User: The target is methylated-DNA--protein-cysteine methyltransferase from Pseudomonadota.

Target sequence: MKDSNELHRQILEVIALIPYGKVATYGQIAKLAGIPKHARLVGYVLKHLDQESSIPWHRVINSQGKISVIRINEKGENIQKQLLADEGIYVLNNKINLKVFSWIP

Starting nanobody, numbered sequentially along the chain: QWQLVESGGGLVQAGGSLRLSCTASGFGDRILAYAWYRQTAGNEREWVAFILRSGSGTYAKSVKGRFTISRDNAKNTVYLQMNSLKPEDTAVYYCATYVYNRRRGRVEQYWGQGTPVTVSS

Predicted structure:
């Protein structure tokens, strides 16, 4: 009986829980939010975040350990990569070593 | 100084039940969520169950319908009721908390020491 606003809020609550210095996949977030077959909704929620949001969207990556190439600053630099680097999470060739940086589970 | 104290593990026959508890202290009222994980020798930790502050719980497929997570926010305690136990449930079970750290402005994860559970056939 959950409406879409409640699901969006729960997705955001789970994303907010990703610890500093760790990453999680879209599928992992969906699983923890109780909708394991709806990882695309996680992507939808993140796509529609306010630009001023404090949600750590940068800690969400795909199942192959790859970051998004969409958010680029004025200098042509990937914003997600910069935010992850600030936390000590190294991105090499657009990919993160999930064995090192994955949030447990 | 924070603490996570797990209890309730032990040896049980297949088909039996155990109730795990984990009491958190030293975090104030900043605990946002609890989780239970388990680990067998030579394997990575496996998520078991997760509960939000609202009391909304979610479960790994392998335990859904058999395990129930609950929390008592006044006591800063999370529980895992494990019913219909199978030998495959044998593992060390870990409590985890997710806490907002106001000074660092971020959510941080803390782990208990684990409580062993053995399910004999």
């Amino acid at each position: 009986m959950k409406d879409s606003n409640e699901l969006h809020r729960q997705i955001l609550e789970v994303i907010a829980l990703i610890p500093y210095g760790k990453v999680a996949t879209y599928g992992q977030i969906a699983k923890l939010a109780g909708i394991p077959k709806h990882a695309r909704l996680v992507g939808y929620v993140l796509k529609h975040l306010d630009q001023e949001s404090s949600i750590p969207w940068h800690r969400v990556i795909n199942s192959q350990g790859k970051i998004s190439v969409i958010r680029i600053n004025e200098k042509g630099e990937n914003i997600q990569k910069q935010l992850l680097a600030d936390e000590g999470i190294y991105v090499l060739n657009n990919k993160i070593n999930l064995k090192v940086f994955s949030w447990i589970p | 100084q924070w603490q996570l104290v797990e209890s309730g593990g032990g040896l049980v026959q297949a088909g039996g039940s155990l109730r795990l508890s984990c009491t958190a202290s030293g975090f104030g009222d900043r605990i946002l969520a609890y989780a239970w994980y388990r680990q067998t020798a030579g394997n990575e930790r496996e998520w078991v169950a997760f509960i939000l502050r609202s009391g909304s719980g979610t479960y790994a497929k392998s335990v859904k319908g058999r395990f129930t997570i609950s929390r008592d926010n006044a006591k800063n305690t999370v529980y895992l009721q494990m019913n219909s136990l199978k030998p495959e449930d044998t593992a060390v079970y870990y409590c985890a908390t997710y806490v907002y750290n106001r000074r660092r402005g971020r959510v941080e994860q803390y782990w208990g020491q684990g409580t062993p559970v053995t399910v004999s056939s």

Reply: All structures and binding outcomes here are computational estimates, not measurements.

User: What does V107M in CDR3 do?

Reply: Predicted affinity decreases. Binder V107 rests against target L17, whereas the methionine variant has no reliable pose. A long side chain may fit poorly here. The starting design remains the template, the best so far.

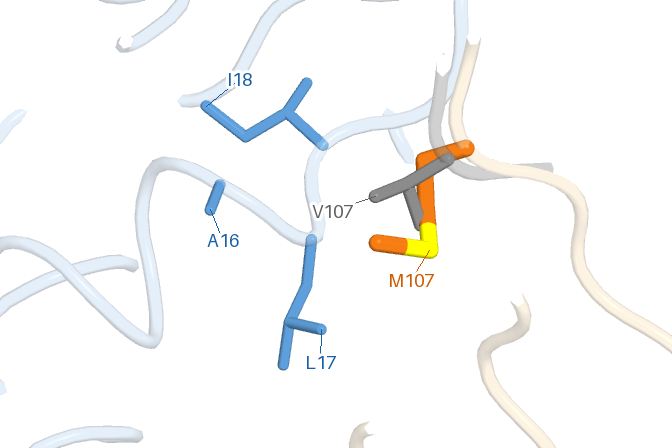
V107M near target A16, L17 and I18, with the old side chain gray, the new one orange and target residues blue. Here and below, any dashes link polar atoms that lie close in one sampled model; the text counts only contacts that most of the models share.

User: What about S54R in CDR2?

Reply: It is predicted to bind far better and becomes the template. Serine has no consistent partner, but arginine forms a salt bridge with target E13 and lies against R9. These gains apparently outweigh the repulsion between the two arginines.

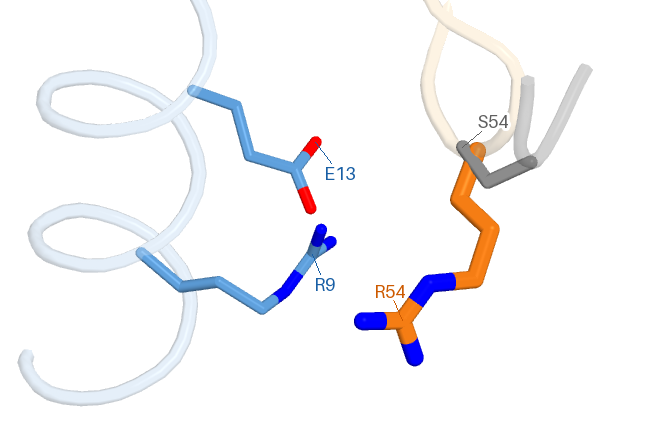
S54R with target R9 and E13.

User: And G55T/T58W, also in CDR2?

Reply: This variant is inferior by the score. Binder position 55 loses its faint contact with target Q10, and position 58 leaves target L32 and G34 for target A16 and S54. The nanobody docks differently, perhaps because tryptophan is too bulky for the original site.

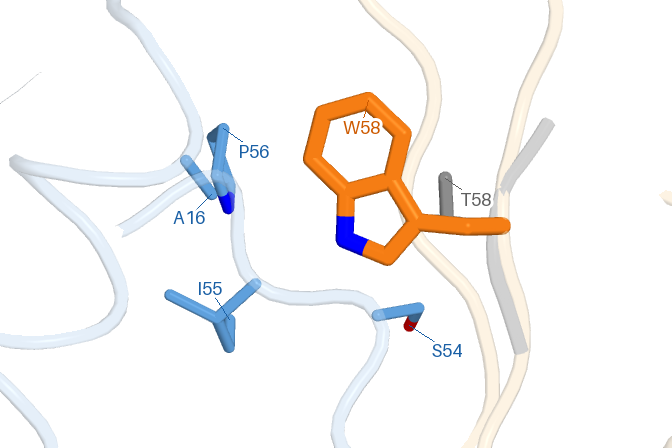
T58W with target A16, S54, I55 and P56, the old binder overlaid on the new pose.

User: How does T58F/V107L fare?

Reply: Predicted affinity decreases sharply. In the template, T58 meets target L32 and G34, and V107 meets target L17. The variant cannot be placed with confidence. Both side chains grow, so either could cause crowding.

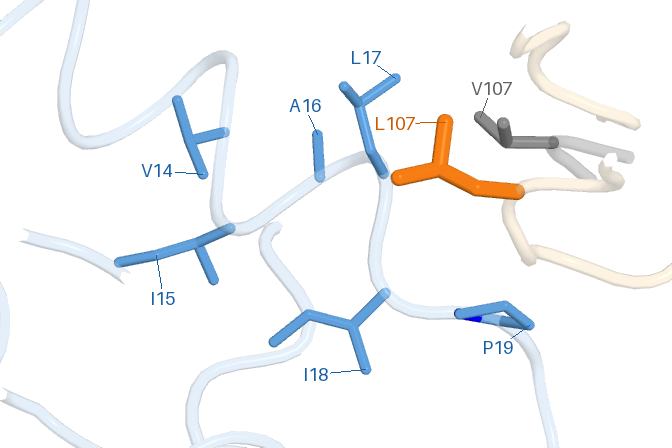
V107L on the template's pose, with target residues V14 through P19.

User: What follows from L32F/L52T, in CDR1 and CDR2?

Reply: The pair is predicted to destabilize the complex greatly. Binder L32 normally touches target L17, while binder L52 lies along target Q10 and E13. No dependable pose emerges, and the effects of the added ring and the shorter, polar threonine cannot be separated.

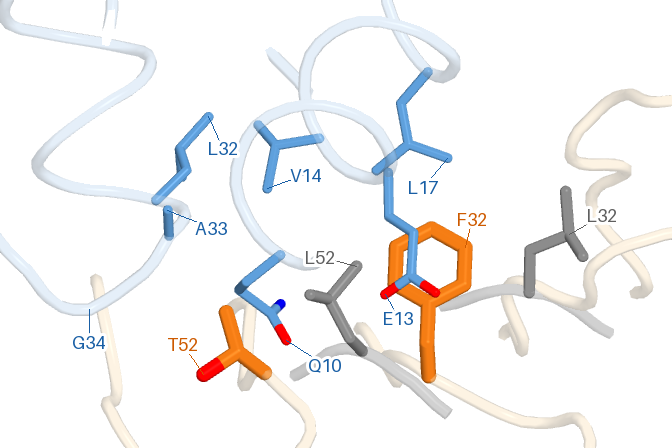
L32F/L52T with target Q10, E13, V14 and L17.

User: And L32Q/F50P/T58P?

Reply: It is predicted to bind far worse, with no trustworthy pose. Template F50, in CDR2, covers target V14, L17 and L32, while binder L32 and T58 also touch that patch. Losing hydrophobic surface probably hurts, and the prolines may distort the backbone.

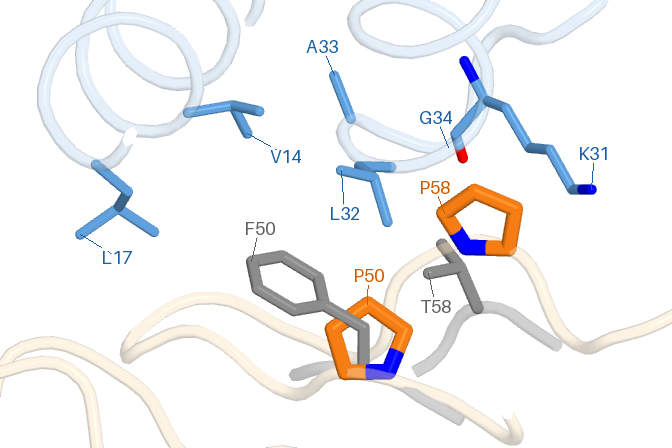
F50P/T58P on the template's pose, with target V14, L17, L32 and G34.

User: What happens with S56G/T58S/Y98F?

Reply: Predicted affinity increases, and all three mutations enter the template. Binder position 56, previously without a steady partner, grazes target K2 and Q10. Binder S58 loses target G34 but hydrogen-bonds to the target L32 backbone. In CDR3, F98 keeps tyrosine's contacts with target L17 and W103, so the hydroxyl seems dispensable. Binder R54 also gains a backbone hydrogen bond to target R9. No single mutation can take the credit.

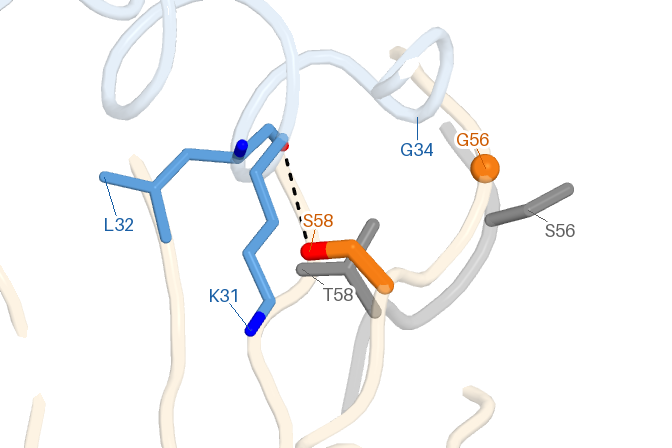
S56G/T58S with target K31, L32 and G34.

User: What does G56V do?

Reply: It is predicted to bind worse. Valine sits more firmly against target Q10, and binder R106 gains target Y20, but binder R54 loses its hydrogen bond and packing with target R9. Glycine may allow a loop shape that valine disfavors.

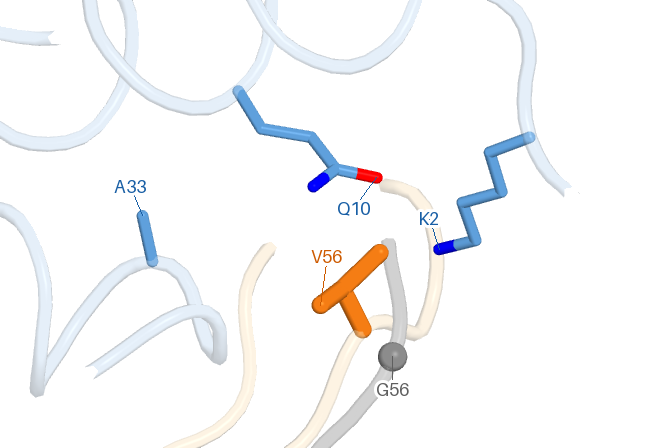
G56V with target K2, Q10 and A33.

User: How about L52P?

Reply: Predicted affinity decreases steeply, and the pose becomes uncertain. Leucine spans target Q10, E13 and V14 along a helix. Proline probably lacks that reach and may also bend CDR2.

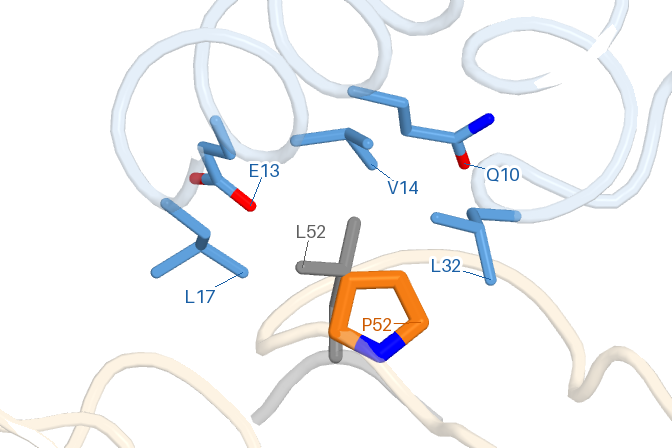
L52P with target Q10, E13 and V14.

User: And S58T/F98H?

Reply: This pair is inferior by the score. Binder T58 keeps the hydrogen bond and regains target G34, while H98 holds target L17 and W103 and adds P105. Further contacts appear elsewhere, so contacts alone do not explain the result. Placing the more polar histidine among hydrophobic residues may carry a cost.

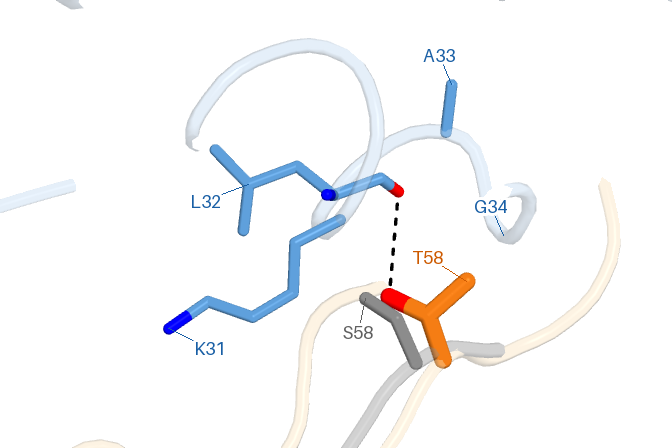
S58T with target K31, L32, A33 and G34.

User: What comes of L32R/V107P?

Reply: Together they are predicted to stabilize the complex, giving a new template. Binder P107 keeps valine's contact with target L17, while R32 only brushes target E13 and L17, where leucine leaned on L17. Binder S58 and Y59 engage target K31, and framework W47 gains target P105. Meanwhile, binder S58 loses its hydrogen bond, L52 leaves target E13, and the R54 salt bridge disappears. Proline may stiffen CDR3 usefully, but neither mutation is tested alone.

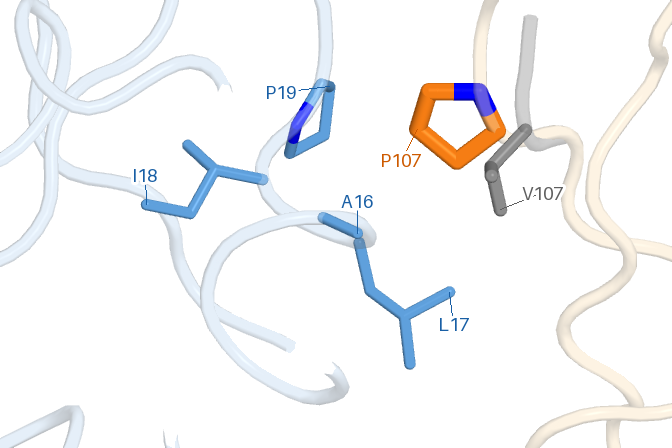
V107P with target A16, L17, I18 and P19.

User: What about F98S?

Reply: It is predicted to bind much worse and yields no reliable pose. Phenylalanine bridges target L17 and P105, a nonpolar surface that small, polar serine probably cannot cover.

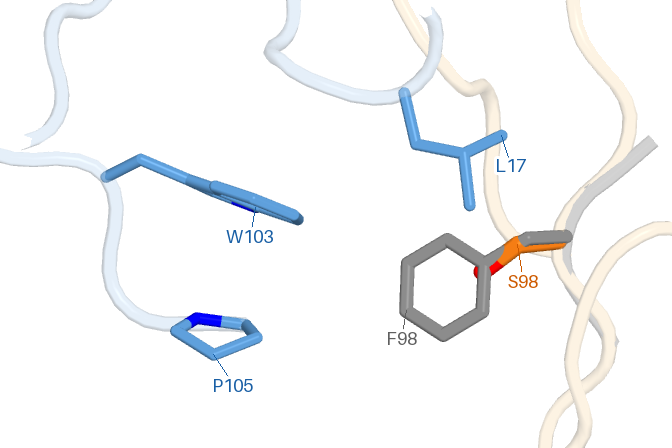
F98S on the template's pose, with target L17, W103 and P105.

User: How does A33F/R54E/P107I compare?

Reply: It is far inferior by the score, with its placement unresolved. In the template, A33 in CDR1 skims target L17, P107 rests on that same leucine, and R54 holds target R9. Larger residues may crowd the leucine, and glutamate may repel target E13.

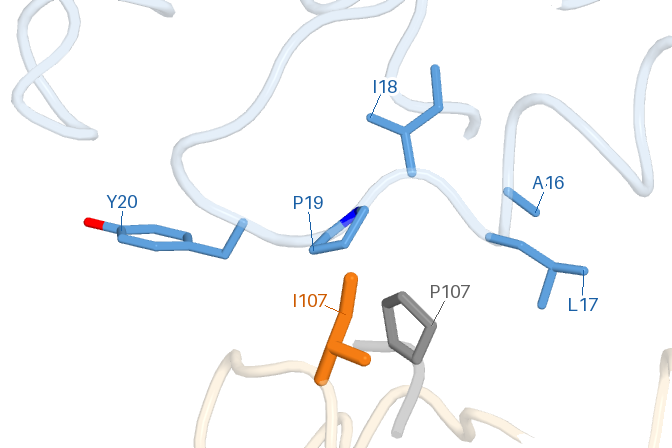
P107I on the template's pose, with target residues A16 through Y20.

User: And L52F/G55Y/Y59W, all in CDR2?

Reply: These are predicted to destabilize the complex severely. Template L52 contacts target Q10 and V14, G55 just reaches target Q10, and the Y59 backbone hydrogen-bonds to target K31. The larger aromatics may not fit, though without a credible pose the cause stays open.

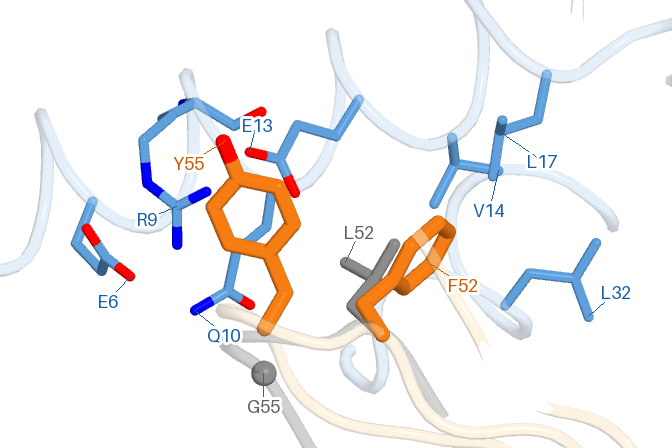
L52F/G55Y on the template's pose, with target R9, Q10, E13 and V14.

User: What does R102P in CDR3 do?

Reply: Predicted affinity is essentially unchanged, so the template keeps R102. Neither residue makes lasting contact with the target, which may explain the tolerance. Binder R32 settles against target L17 without evident benefit.

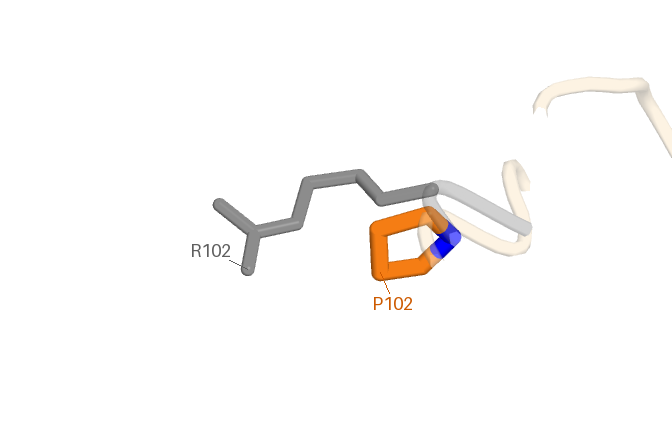
R102P, with no target residue near enough to draw.

User: How about F50L/G55R/Y59F?

Reply: Predicted affinity decreases greatly, and the pose shifts. Binder L50 retains target L17 and L32. Where glycine only grazed target Q10, R55 forms salt bridges with target E6 and E13, close to the like-charged R9. However, binder positions 37, 54 and 59 lose their hydrogen bonds, and L52 trades target V14 for E13. The salt bridges and a restored hydrogen bond from binder S58 apparently do not compensate.

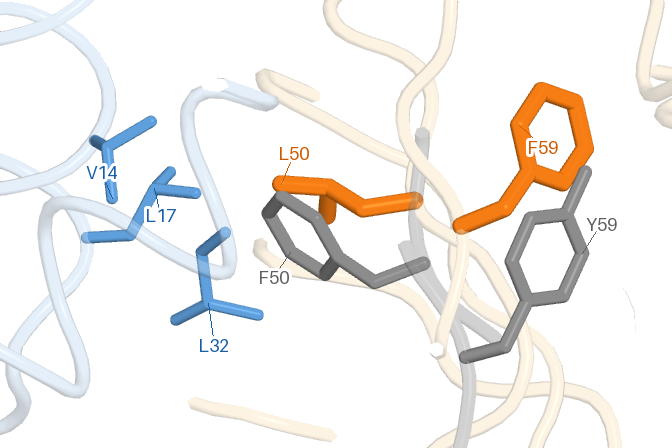
F50L/Y59F with target V14, L17 and L32.

User: Which design is best overall?

Reply: The template carrying L32R/S54R/S56G/T58S/Y98F/V107P, which has a confidently modelled interface and is predicted to bind far better than the start.

Final sequence: QWQLVESGGGLVQAGGSLRLSCTASGFGDRIRAYAWYRQTAGNEREWVAFILRRGGGSYAKSVKGRFTISRDNAKNTVYLQMNSLKPEDTAVYYCATFVYNRRRGRPEQYWGQGTPVTVSS

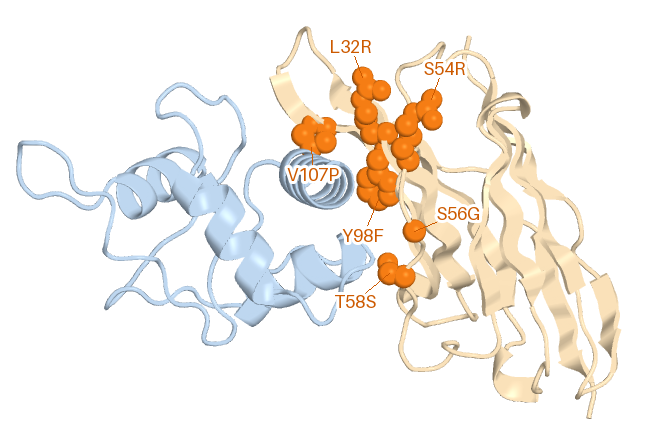
The final complex, with the target pale blue, the binder pale orange and side chains that differ from the start as orange spheres.

User: What does this target want from a binder?

Reply: The predictions favor hydrophobic cover for target L17, L32 and P105. Aromatic binder residues supply most of it: framework Y37 and W47, F50 in CDR2 and F98 in CDR3, joined by compact P107.

Along the target helix bearing R9, Q10 and V14, they favor leucine at binder position 52 and arginine at 54. S54R is the only gain traced to a single mutation, although its salt bridge does not persist. Small residues suit binder positions 55, 56 and 58. Hydrogen bonds link binder Y37 to the target P105 backbone, and the binder Y59 backbone to target K31.

The predictions disfavor proline at binder position 52, valine at 56, serine at 98 and methionine at 107. Bulk at 55 or 58 also looks unfavorable, though that evidence comes from combined mutations. Extra contacts, even salt bridges, need not raise predicted affinity when existing ones are lost.